# Designing a nanobody against a bacterial Aha1-like protein

The nanobody covers a surface of helices, strands and loops that mixes charged, aromatic and aliphatic side chains. The target is a bacterial Activator of Hsp90 ATPase homologue 1/2-like C-terminal domain-containing protein.

Target sequence: MNETKTTELTVKRTIPATPAQVYDAWLDHKSPGSPWHGTARAIVNPVVDGLFYHSVDHAGRSWAHYGRFVALEPAKRIQHTLMSEATRGLESVVTVTLEARGSDTEVTLRHTNVPDDELGRMHAEGWGYVLGAIAERFAKR

Starting nanobody: EVQLVESGGGLVQAGESLRLSCAASGSIADMLKVGWYRQPPGKQREGVAAIFSGWFVYYAESVKGRFAISKANAKNTVYLQMNSLRPEDTAVYYCKVKVKGVDYWGQGTQVTVSS

A model of the two together, with the target as the first chain:
């Protein structure tokens, strides 16, 4: 009868690029700024119902991360699931919404169905770093 | 309480390598986040690399492919391998760990890269 309590996380960042540029950077795992860039054994099939897999290696271990693309709306929205050891058997969902702000984009990342524990809540900080990496890429012309 | 002892800084020529170490002491549970930050002369402190245990390894774009963060859990030690160093990597480097929700910072170690 144990229920895993869940929470949702929201991270926002204004990025000095158009929504189309941010959308493409997010999905191109071979380009700097993509959340999958630089991870081990990344396989990313960015079509609706396409799958992704990658691993993060540290301390002699590989930490698998995988999911399925749920929605892909060019220049507007990316939605995918995310499963890992940190999601504890839950199917968490990441939704990235892109809104134009003049020549910039306000990115809103919402991560739902995340276990409500320290490791789960820490994903907000990690997503902050991911969004910061994209912002840094475009801040240099 | 956690104390952090950094080592491995110094003066090197561009293109050379350095390995920074950060040994944590005191009472340690699992380190859920460990990372390296740097403060270049006259600039704000910036993130360099971080491990979010079980999920994510972050690198600043300026160091990706050249720097590698790693962690030796048995020794409570975090490393930063810095290859192909450039003059713009000159900075005071700090390690940071998170233990039971509290952030702890090292005192910093100077890295100077001459051309």
């Amino acid at each position: 009868m144990n229920e895993t309590k869940t929470t949702e996380l929201t991270v926002k960042r204004t990025i000095p690029a158009t929504p189309a540029q941010v959308y493409d950077a997010w999905l191109d795992h071979k380009s700097p700024g993509s959340p999958w860039h630089g991870t081990a054994r990344a396989i990313v099939n960015p079509v609706v119902d396409g799958l992704f897999y990658h691993s993060v290696d540290h301390a002699g271990r590989s930490w698998a991360h995988y999911g399925r693309f749920v929605a892909l709306e060019p220049a507007k929205r990316i939605q995918h699931t995310l499963m890992s050891e940190a999601t504890r058997g839950l199917e968490s969902v990441v939704t990235v919404t892109l809104e134009a702000r003049g020549s910039d984009t306000e990115v809103t990342l919402r991560h739902t169905n995340v276990p409500d524990d320290e490791l789960g809540r820490m994903h907000a900080e990690g997503w902050g770093y991911v969004l910061g990496a994209i912002a840094e890429r475009f801040a240099k012309r | 309480e956690v104390q952090l002892v950094e080592s491995g800084g110094g003066l090197v020529q561009a293109g050379e390598s350095l390995r920074l170490s950060c040994a944590a002491s005191g009472s340690i549970a699992d380190m859920l986040k460990v990372g390296w930050y740097r403060q270049p002369p006259g600039k704000q402190r910036e993130g360099v690399a971080a491990i979010f245990s079980g999920w994510f390894v972050y690198y600043a774009e300026s160091v990706k492919g050249r720097f590698a963060i790693s962690k030796a859990n048995a020794k409570n030690t975090v490393y930063l391998q810095m290859n192909s160093l450039r003059p713009e990597d000159t900075a005071v480097y700090y390690c940071k760990v998170k233990v039971k929700g509290v952030d702890y910072w090292g005192q910093g170690t100077q890295v100077t890269v001459s051309s």

Every structure and outcome here is computed, and none is measured. Numbering runs sequentially along each chain, without an antibody scheme. Each design mutates the baseline, meaning the best nanobody so far.

## Design 1

Glycine 54 to threonine changes a CDR2 residue whose backbone hydrogen-bonds to target His58 and His65. Might this weaken predicted binding?

Result: Yes, it is predicted to be weaker, so the baseline stays. No reliable binding pose emerges. Threonine's branch, close to the backbone, may fit poorly here.

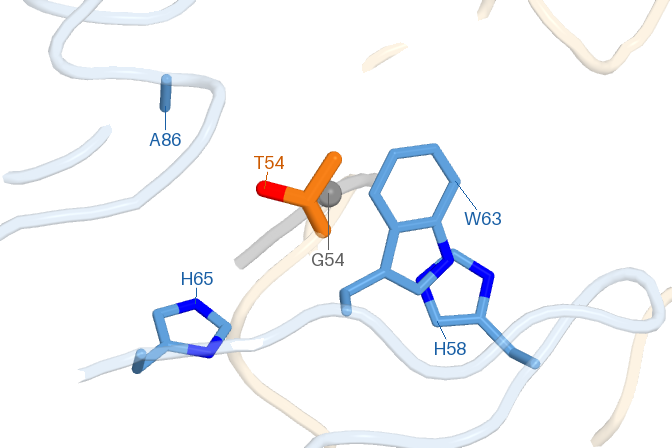
Glycine 54 (gray) to threonine (orange), with target His58, Trp63 and His65 (blue). Throughout, dashed lines are the polar contacts of just the one model drawn; some don't hold up in repeat predictions, and the text doesn't count them.

## Design 2

Lysine 33 to isoleucine replaces a CDR1 residue that lies against target Glu125, forms a salt bridge with it and hydrogen-bonds to Tyr129. True or false: predicted binding falls below the baseline's.

Result: False; it improves, and the mutation is kept. Ile33 rests against target Met122 and Glu125. Binder Lys98 now pairs with Glu125, while binder Trp55 loses its backbone hydrogen bond to target His65. The design probably gains nonpolar contact while another lysine satisfies the charge.

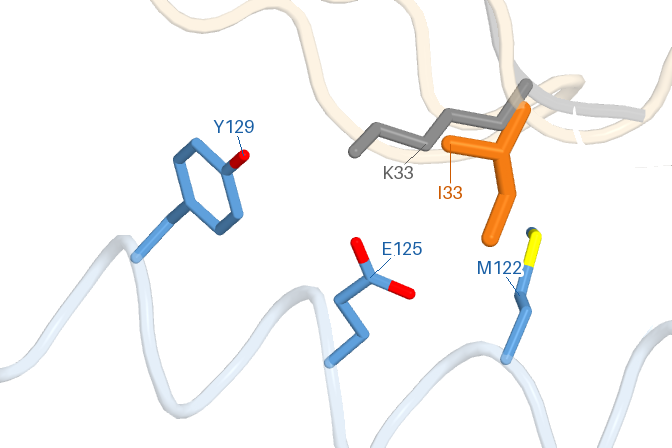
Lysine 33 to isoleucine, with target Met122, Glu125 and Tyr129.

## Design 3

Tyrosine 58 to leucine removes a CDR2 ring that lies against target Tyr129. Is the effect on predicted affinity positive, negative or null?

Result: Negative, so Tyr58 stays. Leucine still touches target Tyr129, but a flat aromatic side chain may match that ring better.

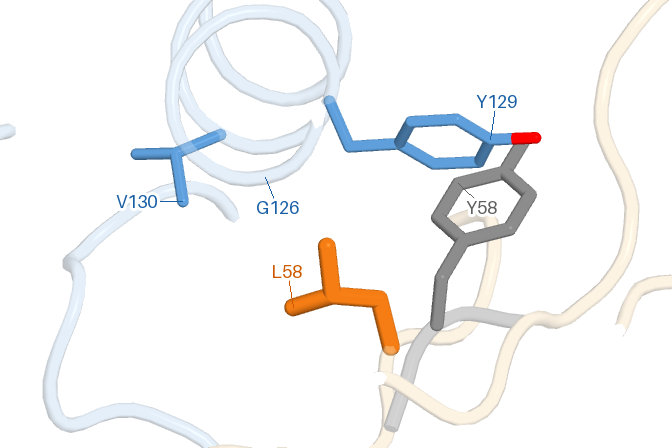
Tyrosine 58 to leucine, with target Gly126, Tyr129 and Val130.

## Design 4

Leucine 32 to serine in CDR1 accompanies glycine 101 to aspartate in CDR3. Leu32 touches target Glu118 and Leu119; Gly101 makes no lasting contact. Claim: this design beats the baseline. Agree or disagree?

Result: Agree; predicted binding improves, and both mutations carry forward. Ser32 hydrogen-bonds to target Glu118 and touches Met122, while Asp101 forms a salt bridge with target Arg121. Binder Trp55 also reaches Met122, though binder Asp103 sits near the like-charged target Glu125. Either new polar pairing could explain the gain.

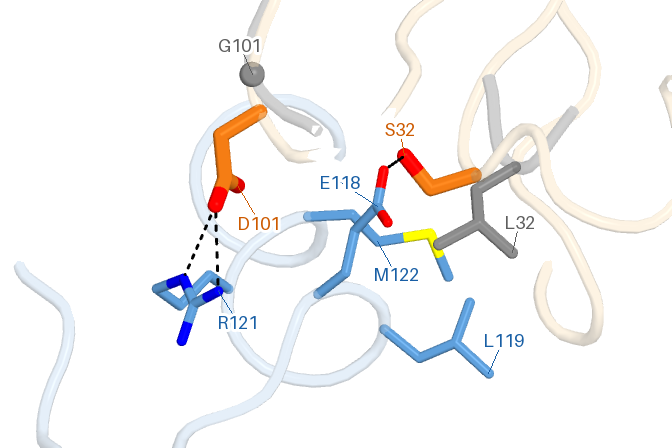
Leucine 32 to serine and glycine 101 to aspartate, with target Glu118, Arg121 and Met122.

## Design 5

Isoleucine 51 to threonine joins aspartate 101 to glutamate. Ile51, in CDR2, contacts target His58, and Asp101 pairs with target Arg121. Does this make a weaker binder?

Result: Yes, far weaker in the prediction; neither is kept. Both contacts persist, and Glu101 adds a backbone hydrogen bond to target Glu118, but binder Gly54 loses its bond to target His58. These modest shifts do not readily explain so large a drop.

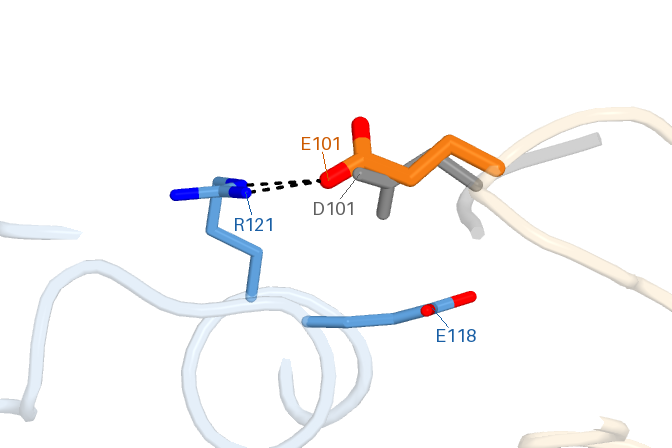
Aspartate 101 to glutamate, with target Glu118 and Arg121.

## Design 6

Three CDR2 rings change: phenylalanine 52 to tyrosine, phenylalanine 56 to leucine and tyrosine 58 to serine. Phe52 covers target Met122, Glu125, Gly126 and Tyr129; Phe56 meets target Gly126 and Val130; Tyr58 meets target Tyr129. True or false: modelled binding suffers.

Result: True, severely, and the baseline stands. The binder has no dependable placement, perhaps because too much aromatic packing against the helix is disturbed.

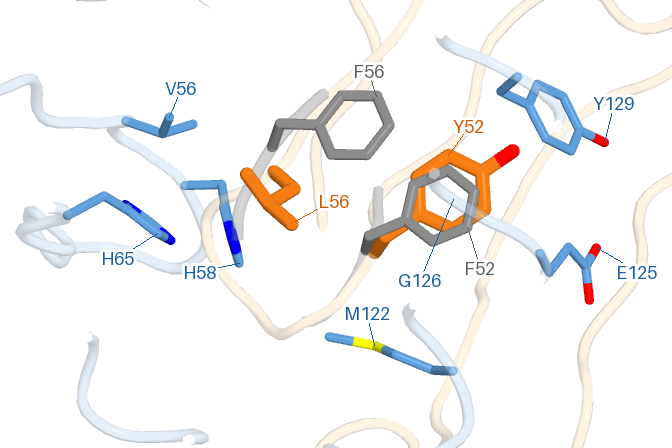
Phenylalanine 52 to tyrosine and phenylalanine 56 to leucine, overlaid on the baseline pose, with target Met122, Gly126 and Tyr129.

## Design 7

Serine 32 to tyrosine, lysine 98 to tyrosine and aspartate 101 to asparagine replace the polar partners of target Glu118, Glu125 and Arg121, respectively. Is the expected effect on affinity positive, negative or null?

Result: Strongly negative; all are discarded. The pose is uncertain. Removing two paired CDR3 charges may contribute, as may the added bulk.

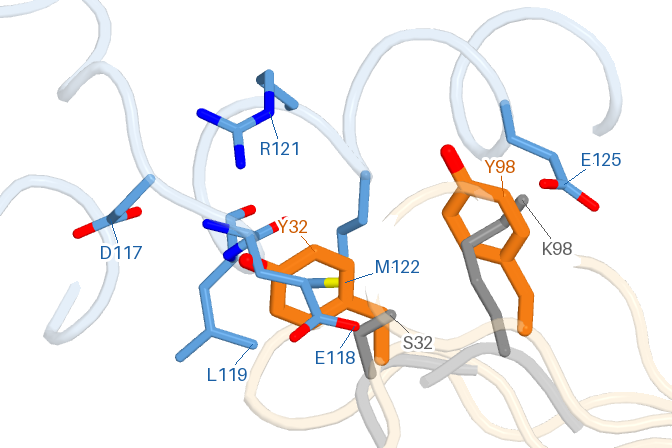
Serine 32 to tyrosine and lysine 98 to tyrosine, overlaid on the baseline pose, with target Glu118 and Glu125.

## Design 8

Tyrosine 58 to leucine and aspartate 101 to methionine alter the partners of target Tyr129 and Arg121. Claim: binding improves. Agree or disagree?

Result: Disagree; predicted binding is far worse, with no convincing pose, so the baseline holds. Leu58 is unfavorable alone, and methionine's inability to form a salt bridge may add to the cost.

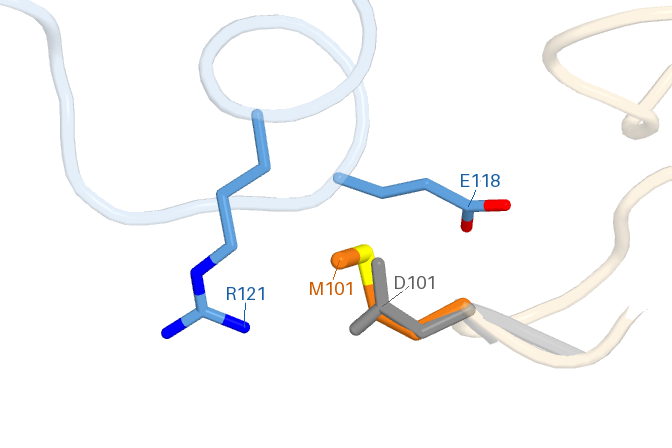
Aspartate 101 to methionine, with target Glu118 and Arg121.

## Design 9

This design combines phenylalanine 52 to leucine, serine 53 to lysine and valine 99 to leucine. Phe52 covers target Met122, Glu125, Gly126 and Tyr129. Ser53 only brushes target His58, Leu119 and Met122, and Val99 in CDR3 grazes target Glu118. Would you expect weaker binding?

Result: It is predicted to be stronger, in fact, and this becomes the baseline. Leu52 retains target Met122 and Tyr129 and adds a backbone hydrogen bond to His58. Lys53 lies against target Leu119, while Leu99 remains peripheral. Binder Ala50 and Phe56 now reach target Tyr129. CDR2 may be seated better, though no single mutation can take the credit.

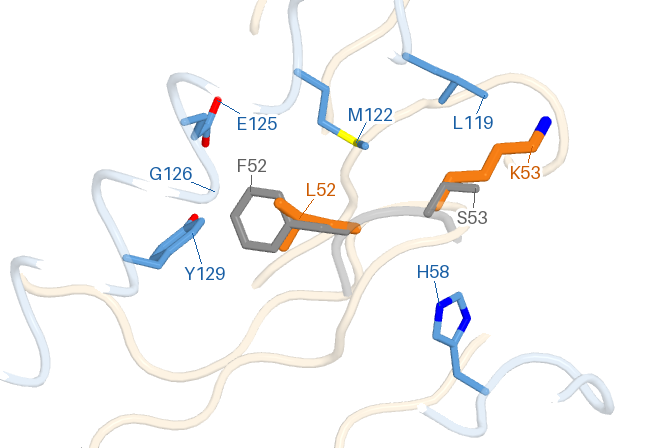
Phenylalanine 52 to leucine and serine 53 to lysine, with target His58, Leu119, Met122 and Tyr129.

## Design 10

The mutations are isoleucine 33 to lysine, lysine 53 to glutamate and aspartate 101 to glycine. Ile33 touches target Met122 and Glu125, and Lys53 touches target Leu119. Asp101 pairs with target Arg121 and has a backbone hydrogen bond to Glu118. True or false: computed binding declines.

Result: True, so none is kept. Lys33 forms a salt bridge with target Glu125 but leaves Met122, Glu53 adds target Trp63, and Gly101 loses target Arg121. Binder Tyr37 and Leu52 lose hydrogen bonds to target Tyr129 and His58, respectively. The losses apparently outweigh the gains.

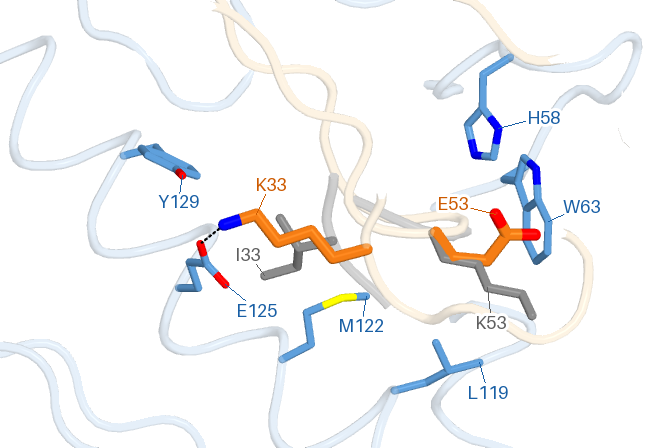
Lysine 53 to glutamate and isoleucine 33 to lysine, with target Trp63, Leu119 and Glu125.

## Design 11

Isoleucine 51 to valine shortens the side chain against target His58, and aspartate 101 to glycine changes the partner of target Arg121 and Glu118. Is the predicted effect on affinity positive, negative or null?

Result: Negative; the baseline remains. Val51 still touches target His58, and Gly101 keeps the backbone bond to target Glu118. The missing salt bridge is a plausible cause, though valine may contribute.

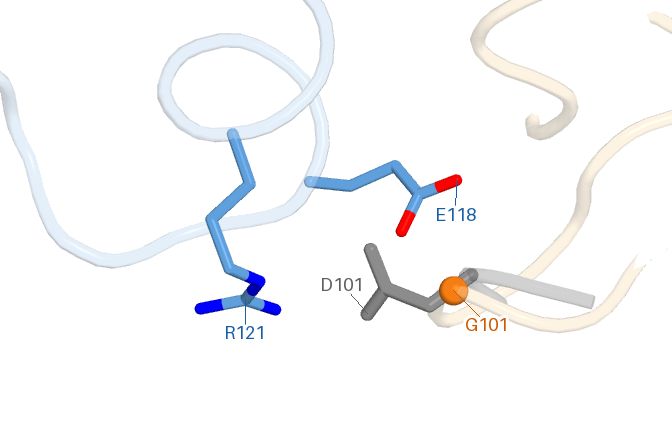
Aspartate 101 to glycine, with target Glu118 and Arg121.

## Design 12

Tryptophan 55 to tyrosine comes with phenylalanine 56 to methionine and lysine 98 to asparagine. Trp55, in CDR2, contacts target His65, Met122, His123, Gly126 and Trp127. Phe56 contacts target Val56, Gly126, Tyr129 and Val130, and Lys98 pairs with target Glu125. Claim: this binds better. Agree or disagree?

Result: Disagree; it is predicted to bind far worse and is set aside. No trustworthy pose is found. Reduced ring surface and the lost charge could both matter.

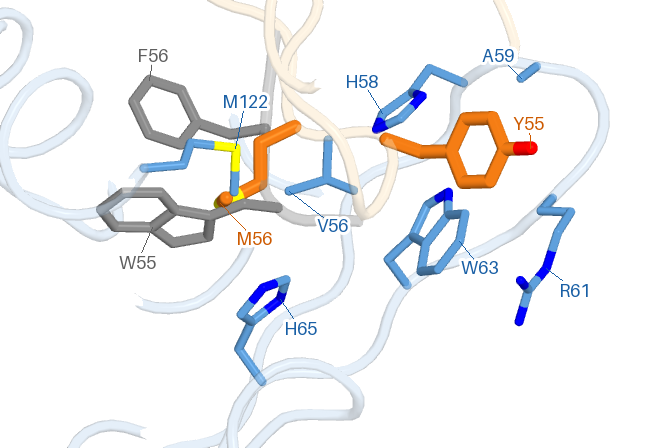
Tryptophan 55 to tyrosine and phenylalanine 56 to methionine, overlaid on the baseline pose, with target Val56, His65 and Met122.

## Design 13

Tyrosine 58 to leucine and aspartate 101 to glycine change the residues facing target Tyr129, Arg121 and Glu118. Might binding weaken?

Result: Yes, predicted binding drops sharply, and neither is kept. The pose is unresolved; losing ring contact and a salt bridge together may be responsible.

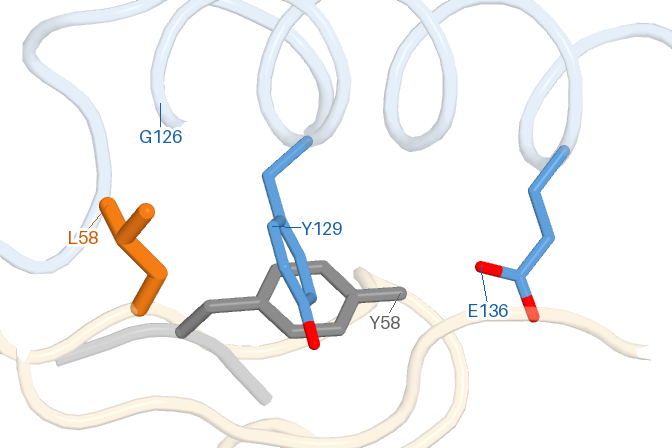
Tyrosine 58 to leucine, with target Gly126, Tyr129 and Glu136.

## Design 14

Lysine 53 to tyrosine, tryptophan 55 to tyrosine and phenylalanine 56 to tyrosine alter CDR2 contacts around target Leu119, Trp127 and Val130, respectively. True or false: predicted binding falls short of the baseline's.

Result: True, by a wide margin, so the baseline stays. Tyr53 keeps target Leu119, but Tyr55 shifts to target Trp63 and Tyr56 merely grazes target Val56. Binder Leu52 loses its bond to target His58. The more polar rings at binder positions 55 and 56 may suit the helix poorly.

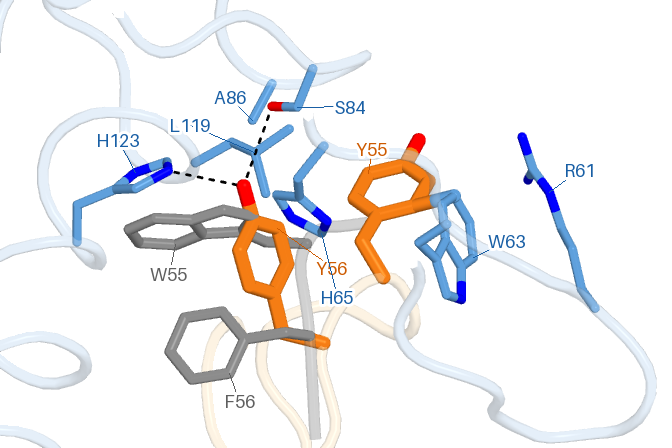
Tryptophan 55 to tyrosine and phenylalanine 56 to tyrosine, with the baseline overlaid on the new pose, near target Trp63, His65 and His123.

## Design 15

Lysine 53 to leucine accompanies glycine 54 to lysine. Lys53 touches target Leu119, and the Gly54 backbone hydrogen-bonds to target His65. Is the modelled effect on affinity positive, negative or null?

Result: Roughly null; the baseline is retained. Both contacts survive, and Lys54 reaches target Trp63, Glu85 and Leu119 without evident net benefit. A long side chain can apparently fit here.

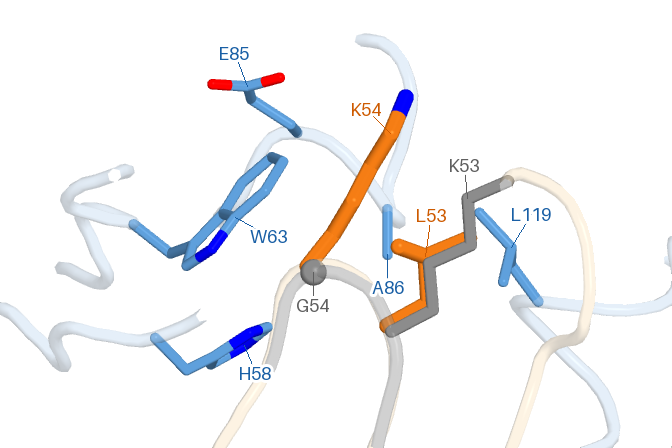
Glycine 54 to lysine and lysine 53 to leucine, with target Trp63, Glu85 and Leu119.

## What the predictions favor

Design 9 is the best overall, with far better predicted binding than the start. It carries the new residues Ser32, Ile33, Leu52, Lys53, Leu99 and Asp101.

Final nanobody: EVQLVESGGGLVQAGESLRLSCAASGSIADMSIVGWYRQPPGKQREGVAAILKGWFVYYAESVKGRFAISKANAKNTVYLQMNSLRPEDTAVYYCKVKLKDVDYWGQGTQVTVSS

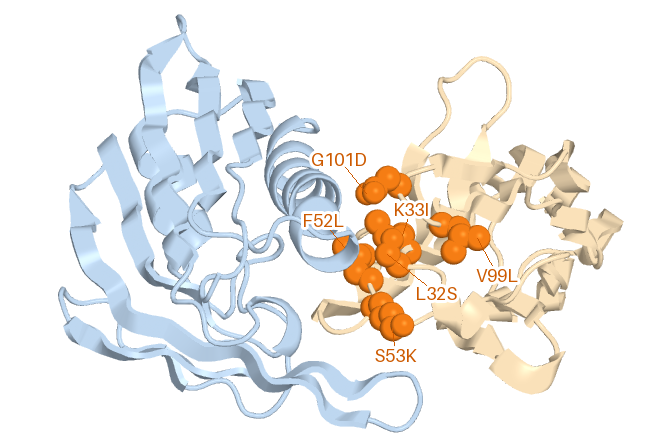
The final complex, with the target pale blue, the binder pale orange and mutated side chains as orange spheres.

The predictions favor a nonpolar CDR2 core: binder Trp55 against target His65, His123 and Trp127, binder Leu52, Phe56 and Tyr58 around target Tyr129, and binder Ile51 against target His58. Beside target Met122, binder position 33 does better with isoleucine than lysine.

Around that core, they favor complementary polar partners: binder Ser32, Lys98 and Asp101 for target Glu118, Glu125 and Arg121, respectively. Binder positions 53 and 54 allow some variety.

The clearest mutations to avoid are threonine at 54 and leucine at 58, each unfavorable alone. Replacing binder Trp55, Phe56, Lys98 or Asp101 also looks risky, although that evidence comes only from combined mutations.